The starting design is a 120-residue nanobody directed at ribosomal protein bL21 of Campylobacter jejuni, a component of the large subunit.

Target sequence: MYAIIKHSGKQYKVSVGDELKLDHFEAESKASIEVSEVLAINDKELKVGAPFVAGAKVVLEVINHGKDKKVVIYKKRRRKDSKLKRGFRRQFTRVVVKDIKA

Starting nanobody: QVQLQESGGGLVQAGGSLRLSCAASGSIGYVIFEGWYRQAPGKQRELLASITSLGTTDYADSVKDRFTISRDNAKNTVYLQINSLKPEDTAVYYCNSKQLSEDRELEDYWGQGTQVTVSS

In silico complex, binder last:
Amino acid sequence: MYAIIKHSGKQYKVSVGDELKLDHFEAESKASIEVSEVLAINDKELKVGAPFVAGAKVVLEVINHGKDKKVVIYKKRRRKDSKLKRGFRRQFTRVVVKDIKA
Amino acid sequence: QVQLQESGGGLVQAGGSLRLSCAASGSIGYVIFEGWYRQAPGKQRELLASITSLGTTDYADSVKDRFTISRDNAKNTVYLQINSLKPEDTAVYYCNSKQLSEDRELEDYWGQGTQVTVSS
Repeated sequence: MYAIIKHSGKQYKVSVGDELKLDHFEAESKASIEVSEVLAINDKELKVGAPFVAGAKVVLEVINHGKDKKVVIYKKRRRKDSKLKRGFRRQFTRVVVKDIKA
Repeated sequence: QVQLQESGGGLVQAGGSLRLSCAASGSIGYVIFEGWYRQAPGKQRELLASITSLGTTDYADSVKDRFTISRDNAKNTVYLQINSLKPEDTAVYYCNSKQLSEDRELEDYWGQGTQVTVSS
């Protein structure tokens, strides 16, 4: 059994017990999060939403938060060769899939 | 550390039944998922039945009408009732537990397995 969910504009294929790194959102550790934006569920048969499967939910529990490895991004301003070099670390929220309800 | 110990396997005639047990001991965390798997020689391990922390059960199509998973939280034990056994059910049966530790790390525990042999 798996589901396809949408969170913060991204899609995830999930099964119970999976760990996910989602784009950061404000939540405390141990918080339960219900995702109702379920694009598809595959149990015995594939159910595809239009756009979401009605009544379907995926239950997540927040583990913690963190930052990914630093990514260096260059900005080139005008033809005067001024460039801005800075590092960005993508923030994420780690969650575990507790349940999938169809 | 968590230890899982399967029991209840053995030799049984076709059409018979067994009740497999998976007892957990040690520093048991927050249980997310418990599952029963089997692996026959030369085959990949397959998920047969699962139960979530919220009590949702799921079964493989091949066993759904014959197998039943249940949990006794007081004993930290998960059961698999396996009925109407066929020779093709012969395999090593494993229990699995996915848990969050006190440190909020996802831990994946497996038992050593118990042999089920179904004679014709």

All structures and binding outcomes here are computational estimates, and none has been measured. Numbering is sequential along each chain, with no antibody scheme.

The nanobody sits mainly against the target's strands. In CDR1, Ile32 rests on target Val96 and Lys98, and Phe33 on target Val16. In CDR2, Thr52, Leu54 and Thr56 gather around target Asp99. In CDR3, Leu100 and Arg104 meet target Ile63, Glu105 pairs with target Arg94, and Leu106 lies against target Glu19 and Val96. Each mutant is made from, and compared with, the incumbent, the best design so far.

## Mutant 1

Q: What does the swap R104S do in CDR3?

A: The mutant is predicted to bind far more weakly. Arg104 lies along target Lys30 and Ile63, forms a salt bridge with target Glu61 and hydrogen-bonds to the backbone of target Val62. With serine, no reliable pose emerges, suggesting that the starting design depends on that reach and charge.

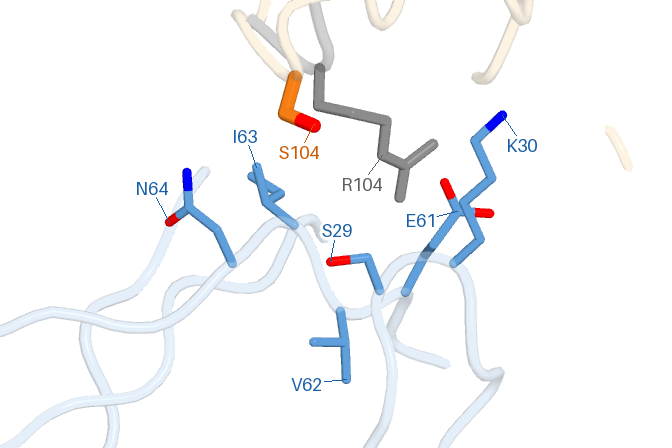
R104S near target Lys30, Glu61, Val62 and Ile63, with the old side chain gray, the new one orange and target residues blue. Dashes in these pictures mark polar contacts in a single prediction; the text goes by what most predictions agree on, which may be fewer bonds.

## Mutant 2

Q: How does F33Q, in CDR1, fare?

A: The modelled interface deteriorates. Phe33 covers target Val16, and the glutamine mutant cannot be placed with confidence. Glutamine may offer too little nonpolar surface to that valine.

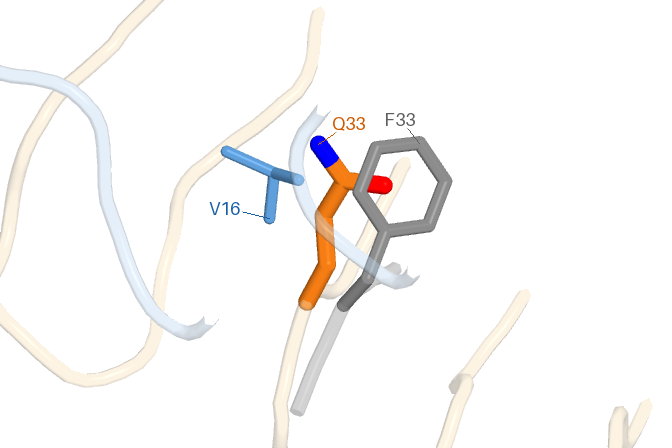
F33Q beside target Val16.

## Mutant 3

Q: What follows from D58L in CDR2?

A: Predicted binding is about unchanged. Asp58 touches target Met1 and sits near the like-charged target Asp43. Leucine keeps the methionine contact and removes the repulsion, while the binder's Asp61 gains a salt bridge to target Lys44. These bring no net benefit, and the starting design remains the incumbent.

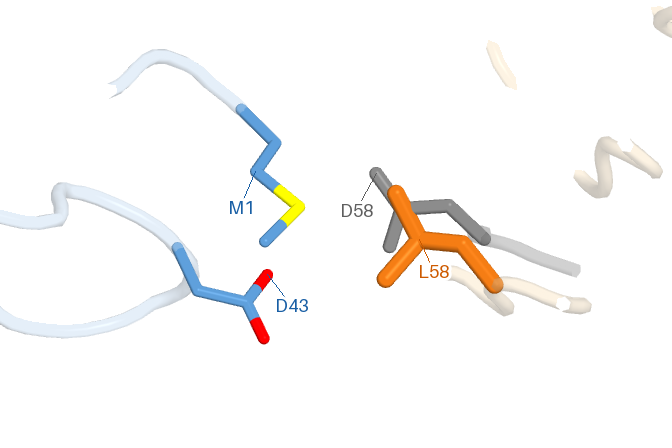
D58L with target Met1 and Asp43.

## Mutant 4

Q: What happens with Y30D in CDR1?

A: This mutant is predicted to bind more tightly and becomes the incumbent. Tyr30 only grazes target Glu61 and Lys98. Aspartate puts a negative charge near that glutamate, which would normally be unfavorable, so the contacts do not explain the gain.

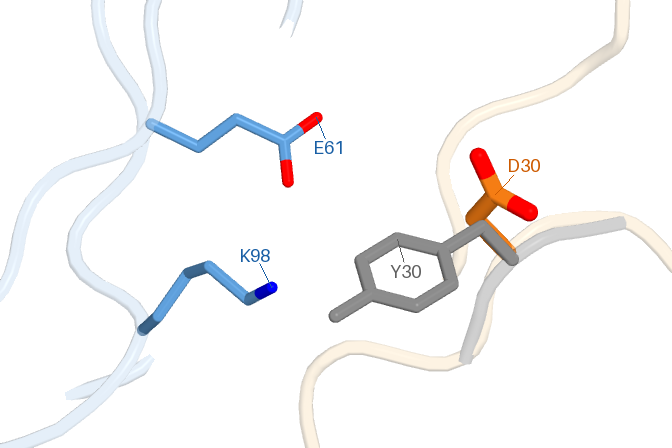
Y30D with target Glu61 and Lys98.

## Mutant 5

Q: What is the effect of L106A in CDR3?

A: The modelled interface deteriorates sharply. Leu106 rests against target Val96, and the alanine mutant has no dependable pose. A lone methyl group is probably too short to maintain this hydrophobic contact.

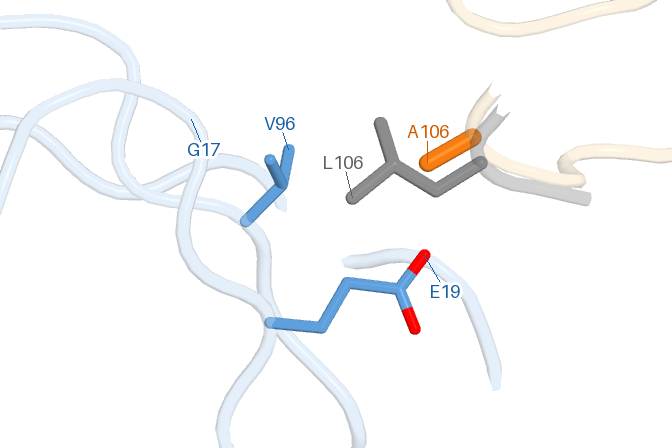
L106A near target Gly17, Glu19 and Val96.

## Mutant 6

Q: How do L54T in CDR2 and R104K in CDR3 fare together?

A: Much weaker binding is predicted. Leu54 lies against target Val59 and Asp99, whereas threonine only hydrogen-bonds to the aspartate. Lys104 keeps target Ile63 and gains a backbone hydrogen bond to target Arg94, but loses arginine's contacts with target Lys30, Glu61 and Val62. Keeping the charge does not keep the salt bridge, though either swap could account for the decline.

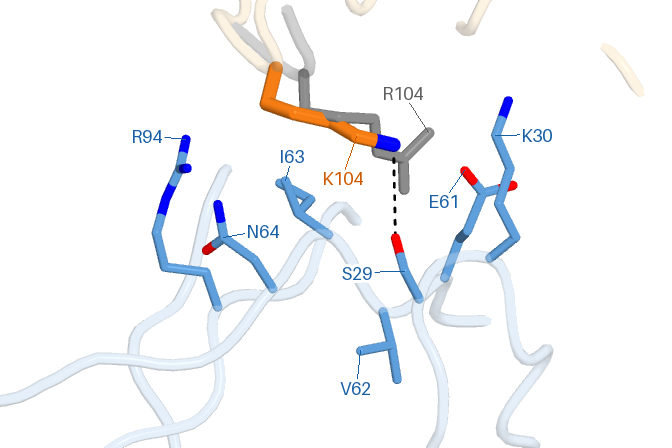
R104K among target Lys30, Glu61, Val62, Ile63 and Arg94.

## Mutant 7

Q: What does S53A do in CDR2?

A: The modelled interface holds steady, and the incumbent stays. Serine and alanine both just brush target Lys98, so the hydroxyl appears to contribute little.

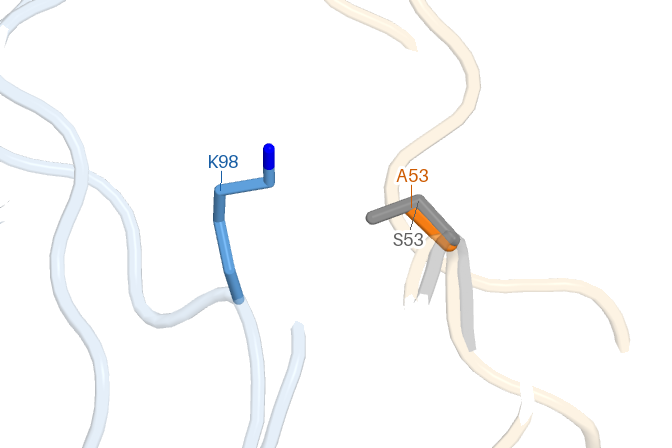
S53A beside target Lys98.

## Mutant 8

Q: What comes of combining T56S in CDR2 with L106D in CDR3?

A: The pair is predicted to bind far more weakly. In the incumbent, Thr56 hydrogen-bonds to target Asp99 and Leu106 meets target Val96, but the mutant finds no reliable pose. A charge facing valine is a plausible cause, given the result for L106A, although neither swap is tested alone.

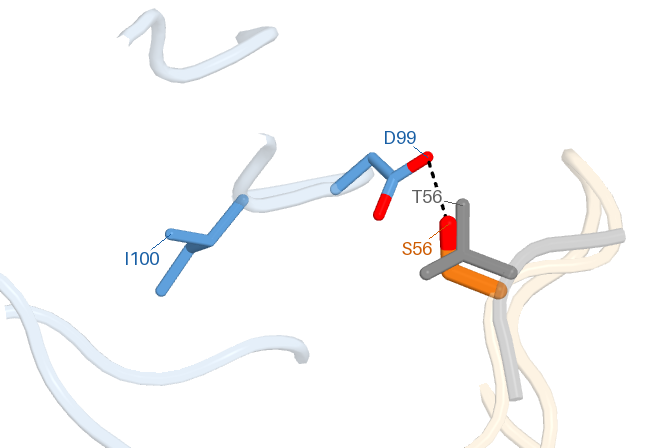
T56S near target Asp99 and Ile100.

## Mutant 9

Q: And I32Y in CDR1 with T56D in CDR2?

A: The modelled interface deteriorates greatly. Ile32 fits against target Val96 and Lys98, and Thr56 bonds to target Asp99, while the mutant's placement is uncertain. Tyrosine may be too bulky, or the new aspartate may repel the target's, and the two effects cannot be separated.

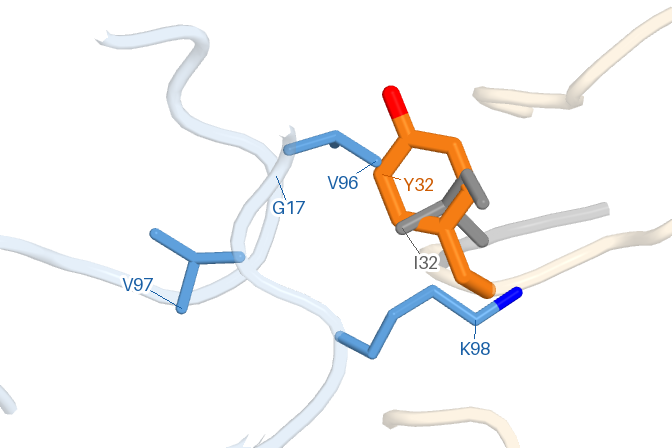
I32Y near target Gly17, Val96, Val97 and Lys98.

## Mutant 10

Q: How does L100T, in CDR3, turn out?

A: Predicted binding is far weaker. Leu100 makes a hydrophobic contact with target Ile63, and no trustworthy pose is found with threonine. The shorter, more polar side chain probably cannot cover the isoleucine.

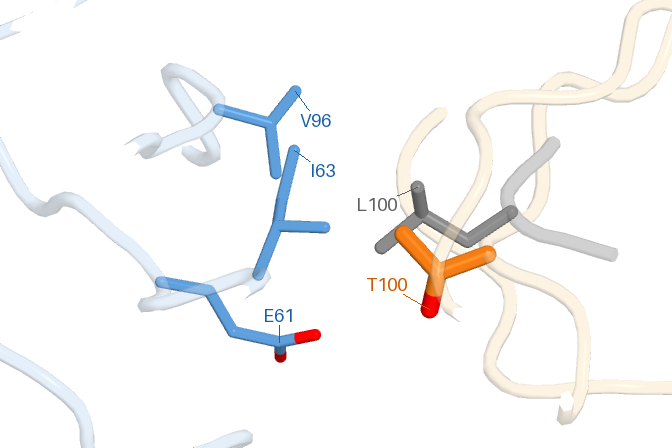
L100T near target Glu61, Ile63 and Val96.

## Mutant 11

Q: What happens when F33L accompanies R104S?

A: This mutant is predicted to bind more weakly. Leu33 still reaches target Val16. Ser104 trades all of arginine's contacts for a backbone hydrogen bond to target Arg94, and the binder's Leu106 picks up target Glu19. Losing arginine may be the main cost, but the swaps are not separated on this incumbent.

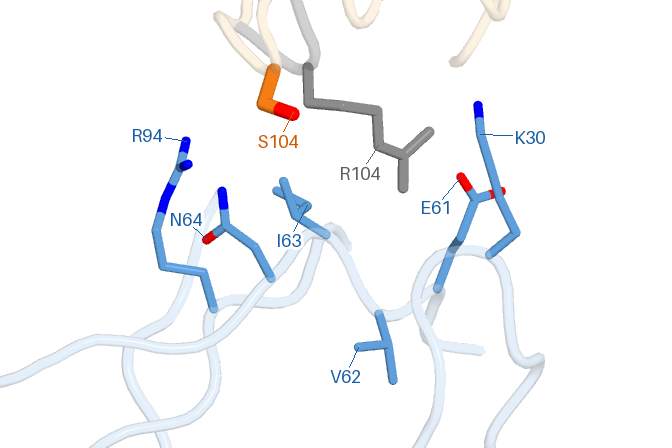
R104S with target Lys30, Glu61, Val62, Ile63 and Arg94.

## Mutant 12

Q: What is the result of T56V?

A: The modelled interface deteriorates severely. Valine has nearly threonine's shape but no hydroxyl, so the hydrogen bond to target Asp99 dwindles to a glancing touch. The binder's Leu54 also loses target Val59, suggesting that the bond helps seat CDR2.

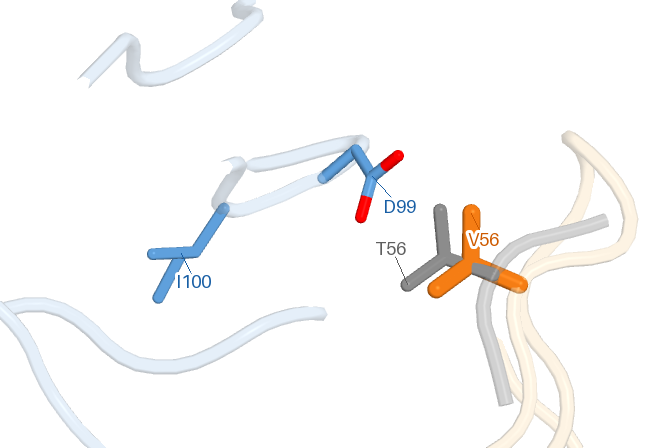
T56V near target Asp99 and Ile100.

## Mutant 13

Q: How does T52N in CDR2 fare alongside R104S?

A: Weaker binding is predicted. Thr52 rests on target Val16 and Asp99, whereas asparagine hydrogen-bonds to Asp99 and the backbone of target Lys98. Ser104 again gives up arginine's contacts for a backbone bond to target Arg94.

Elsewhere in the binder, Ser53 bonds to target Lys98 and Leu106 gains target Glu19, but Leu54 loses target Val59 and Thr56 loses its bond to target Asp99. The new contacts apparently fail to offset the losses, with neither swap's share isolated.

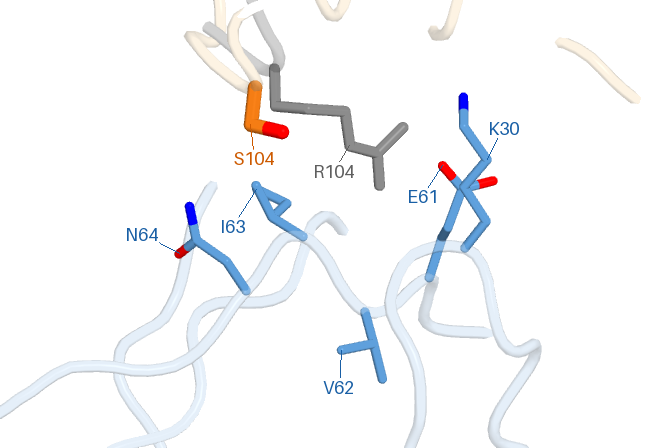
R104S near target Lys30, Glu61, Val62 and Ile63.

## Mutant 14

Q: What do D58K in CDR2 and D108N in CDR3 do together?

A: The modelled interface improves, and both swaps enter the incumbent alongside Asp30. Lys58 touches target Met1 and turns the repulsion with target Asp43 into a salt bridge. Position 108 has no lasting target contact before or after. The bridge is an appealing explanation, but the gain can be credited only to the pair.

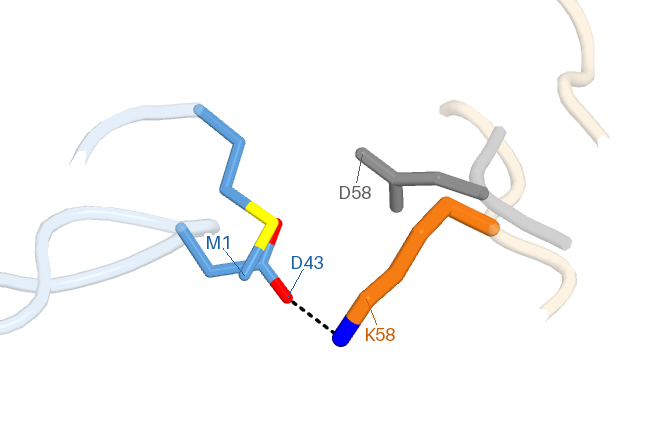
D58K with target Met1 and Asp43.

## Mutant 15

Q: What follows from S53L?

A: The mutant is predicted to bind much more weakly. Ser53 only skims target Lys98, yet with leucine no convincing pose is found. Since alanine is tolerated, the likely problem is a lack of room.

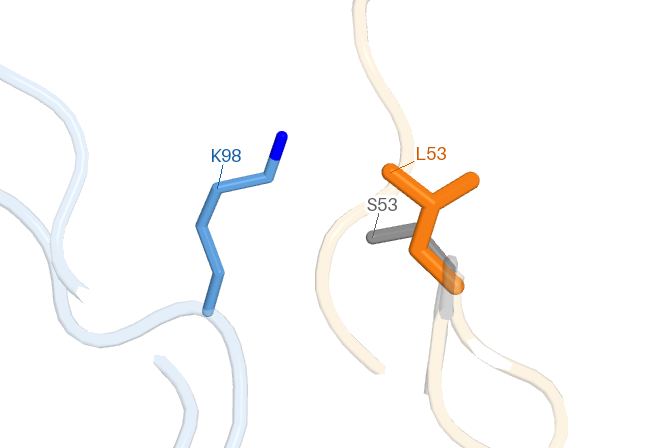
S53L beside target Lys98.

## Mutant 16

Q: What does D30E do in CDR1?

A: Tighter binding is predicted, and Glu30 joins Lys58 and Asn108 in the incumbent. The acid remains near the like-charged target Glu61 but now forms a salt bridge with target Lys98. The extra methylene probably supplies the necessary reach.

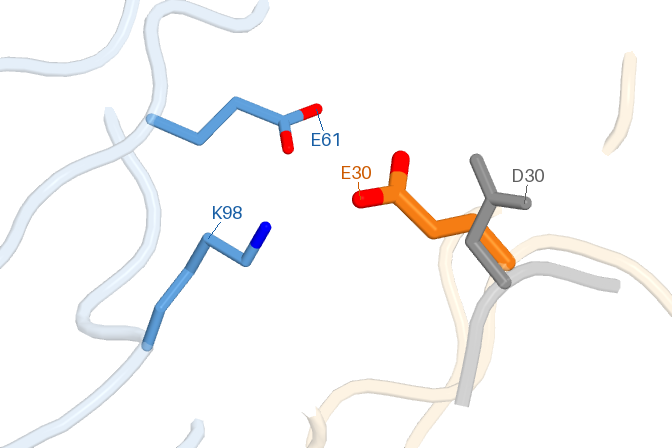
D30E with target Glu61 and Lys98.

## Mutant 17

Q: How does R104S fare on this incumbent?

A: Predicted binding is about the same, and the incumbent stays. Serine again replaces arginine's contacts with a backbone bond to target Arg94, and the binder's Glu105 loses its salt bridge to that residue. Meanwhile, the binder's Glu30 gains one to target Lys30. That bridge, or the other accumulated swaps, may cushion a loss that was severe in the starting design.

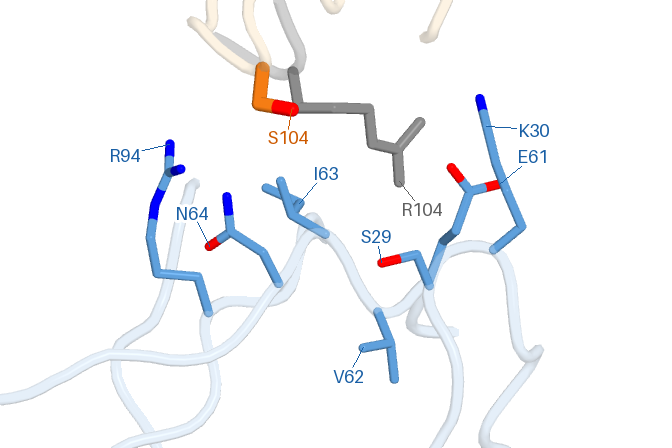
R104S among target Lys30, Glu61, Val62, Ile63 and Arg94.

## Mutant 18

Q: What happens when F33R is paired with R104S?

A: The modelled interface is comparable to the incumbent's, so neither swap is kept. Arg33 contacts target Val16, perhaps through the nonpolar stretch of its side chain. The contacts of binder residues 104, 105 and 30 shift as in the previous mutant, and Ile32 loses target Lys98. An aromatic ring at position 33 appears dispensable in this background.

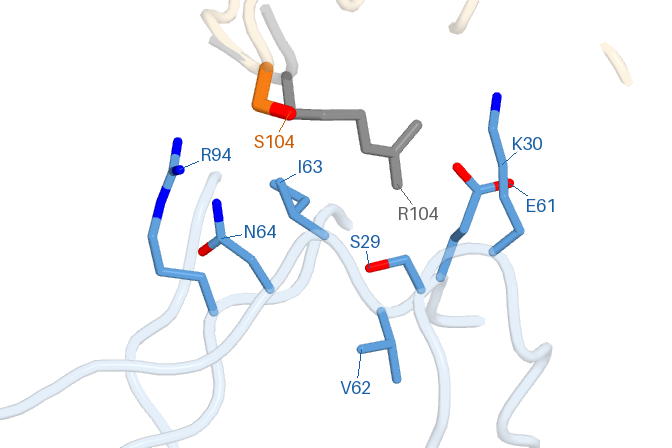
R104S near target Lys30, Glu61, Val62, Ile63 and Arg94.

## The resulting design

The best design carries Y30E, D58K and D108N. It has a confidently modelled interface and is predicted to bind far more tightly than the start.

Final nanobody: QVQLQESGGGLVQAGGSLRLSCAASGSIGEVIFEGWYRQAPGKQRELLASITSLGTTKYADSVKDRFTISRDNAKNTVYLQINSLKPEDTAVYYCNSKQLSEDRELENYWGQGTQVTVSS

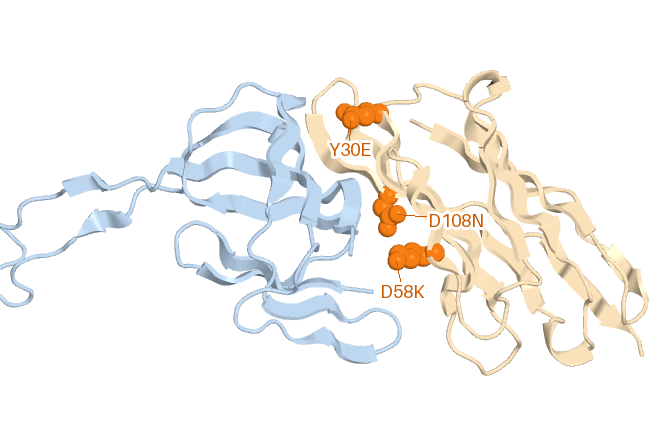
The whole final complex, with the target pale blue, the binder pale orange and side chains that differ from the start as orange spheres.

## What the target wants

The predictions favor a nanobody that keeps its hydrophobic contacts, especially Leu100 against target Ile63 and Leu106 against target Val96. Ile32 and Leu54 also lie in the interface, though they are changed only in double mutants. Position 33 seems to need enough nonpolar surface to cover target Val16, as phenylalanine provides and arginine can in one background. Threonine is favored at 56, where its hydroxyl bonds to target Asp99, and position 53 should stay small.

Around these contacts, the models favor complementary charges that can reach their partners: Glu30 for target Lys98, and Lys58, tested only with Asn108, for target Asp43. Arg104, facing target Glu61, is the safest choice at its position, although serine is tolerated once the three retained swaps are present.

The changes to avoid, according to these predictions, are shortening the CDR3 leucines, removing the hydroxyl at 56, adding bulk at 53 and placing glutamine at 33.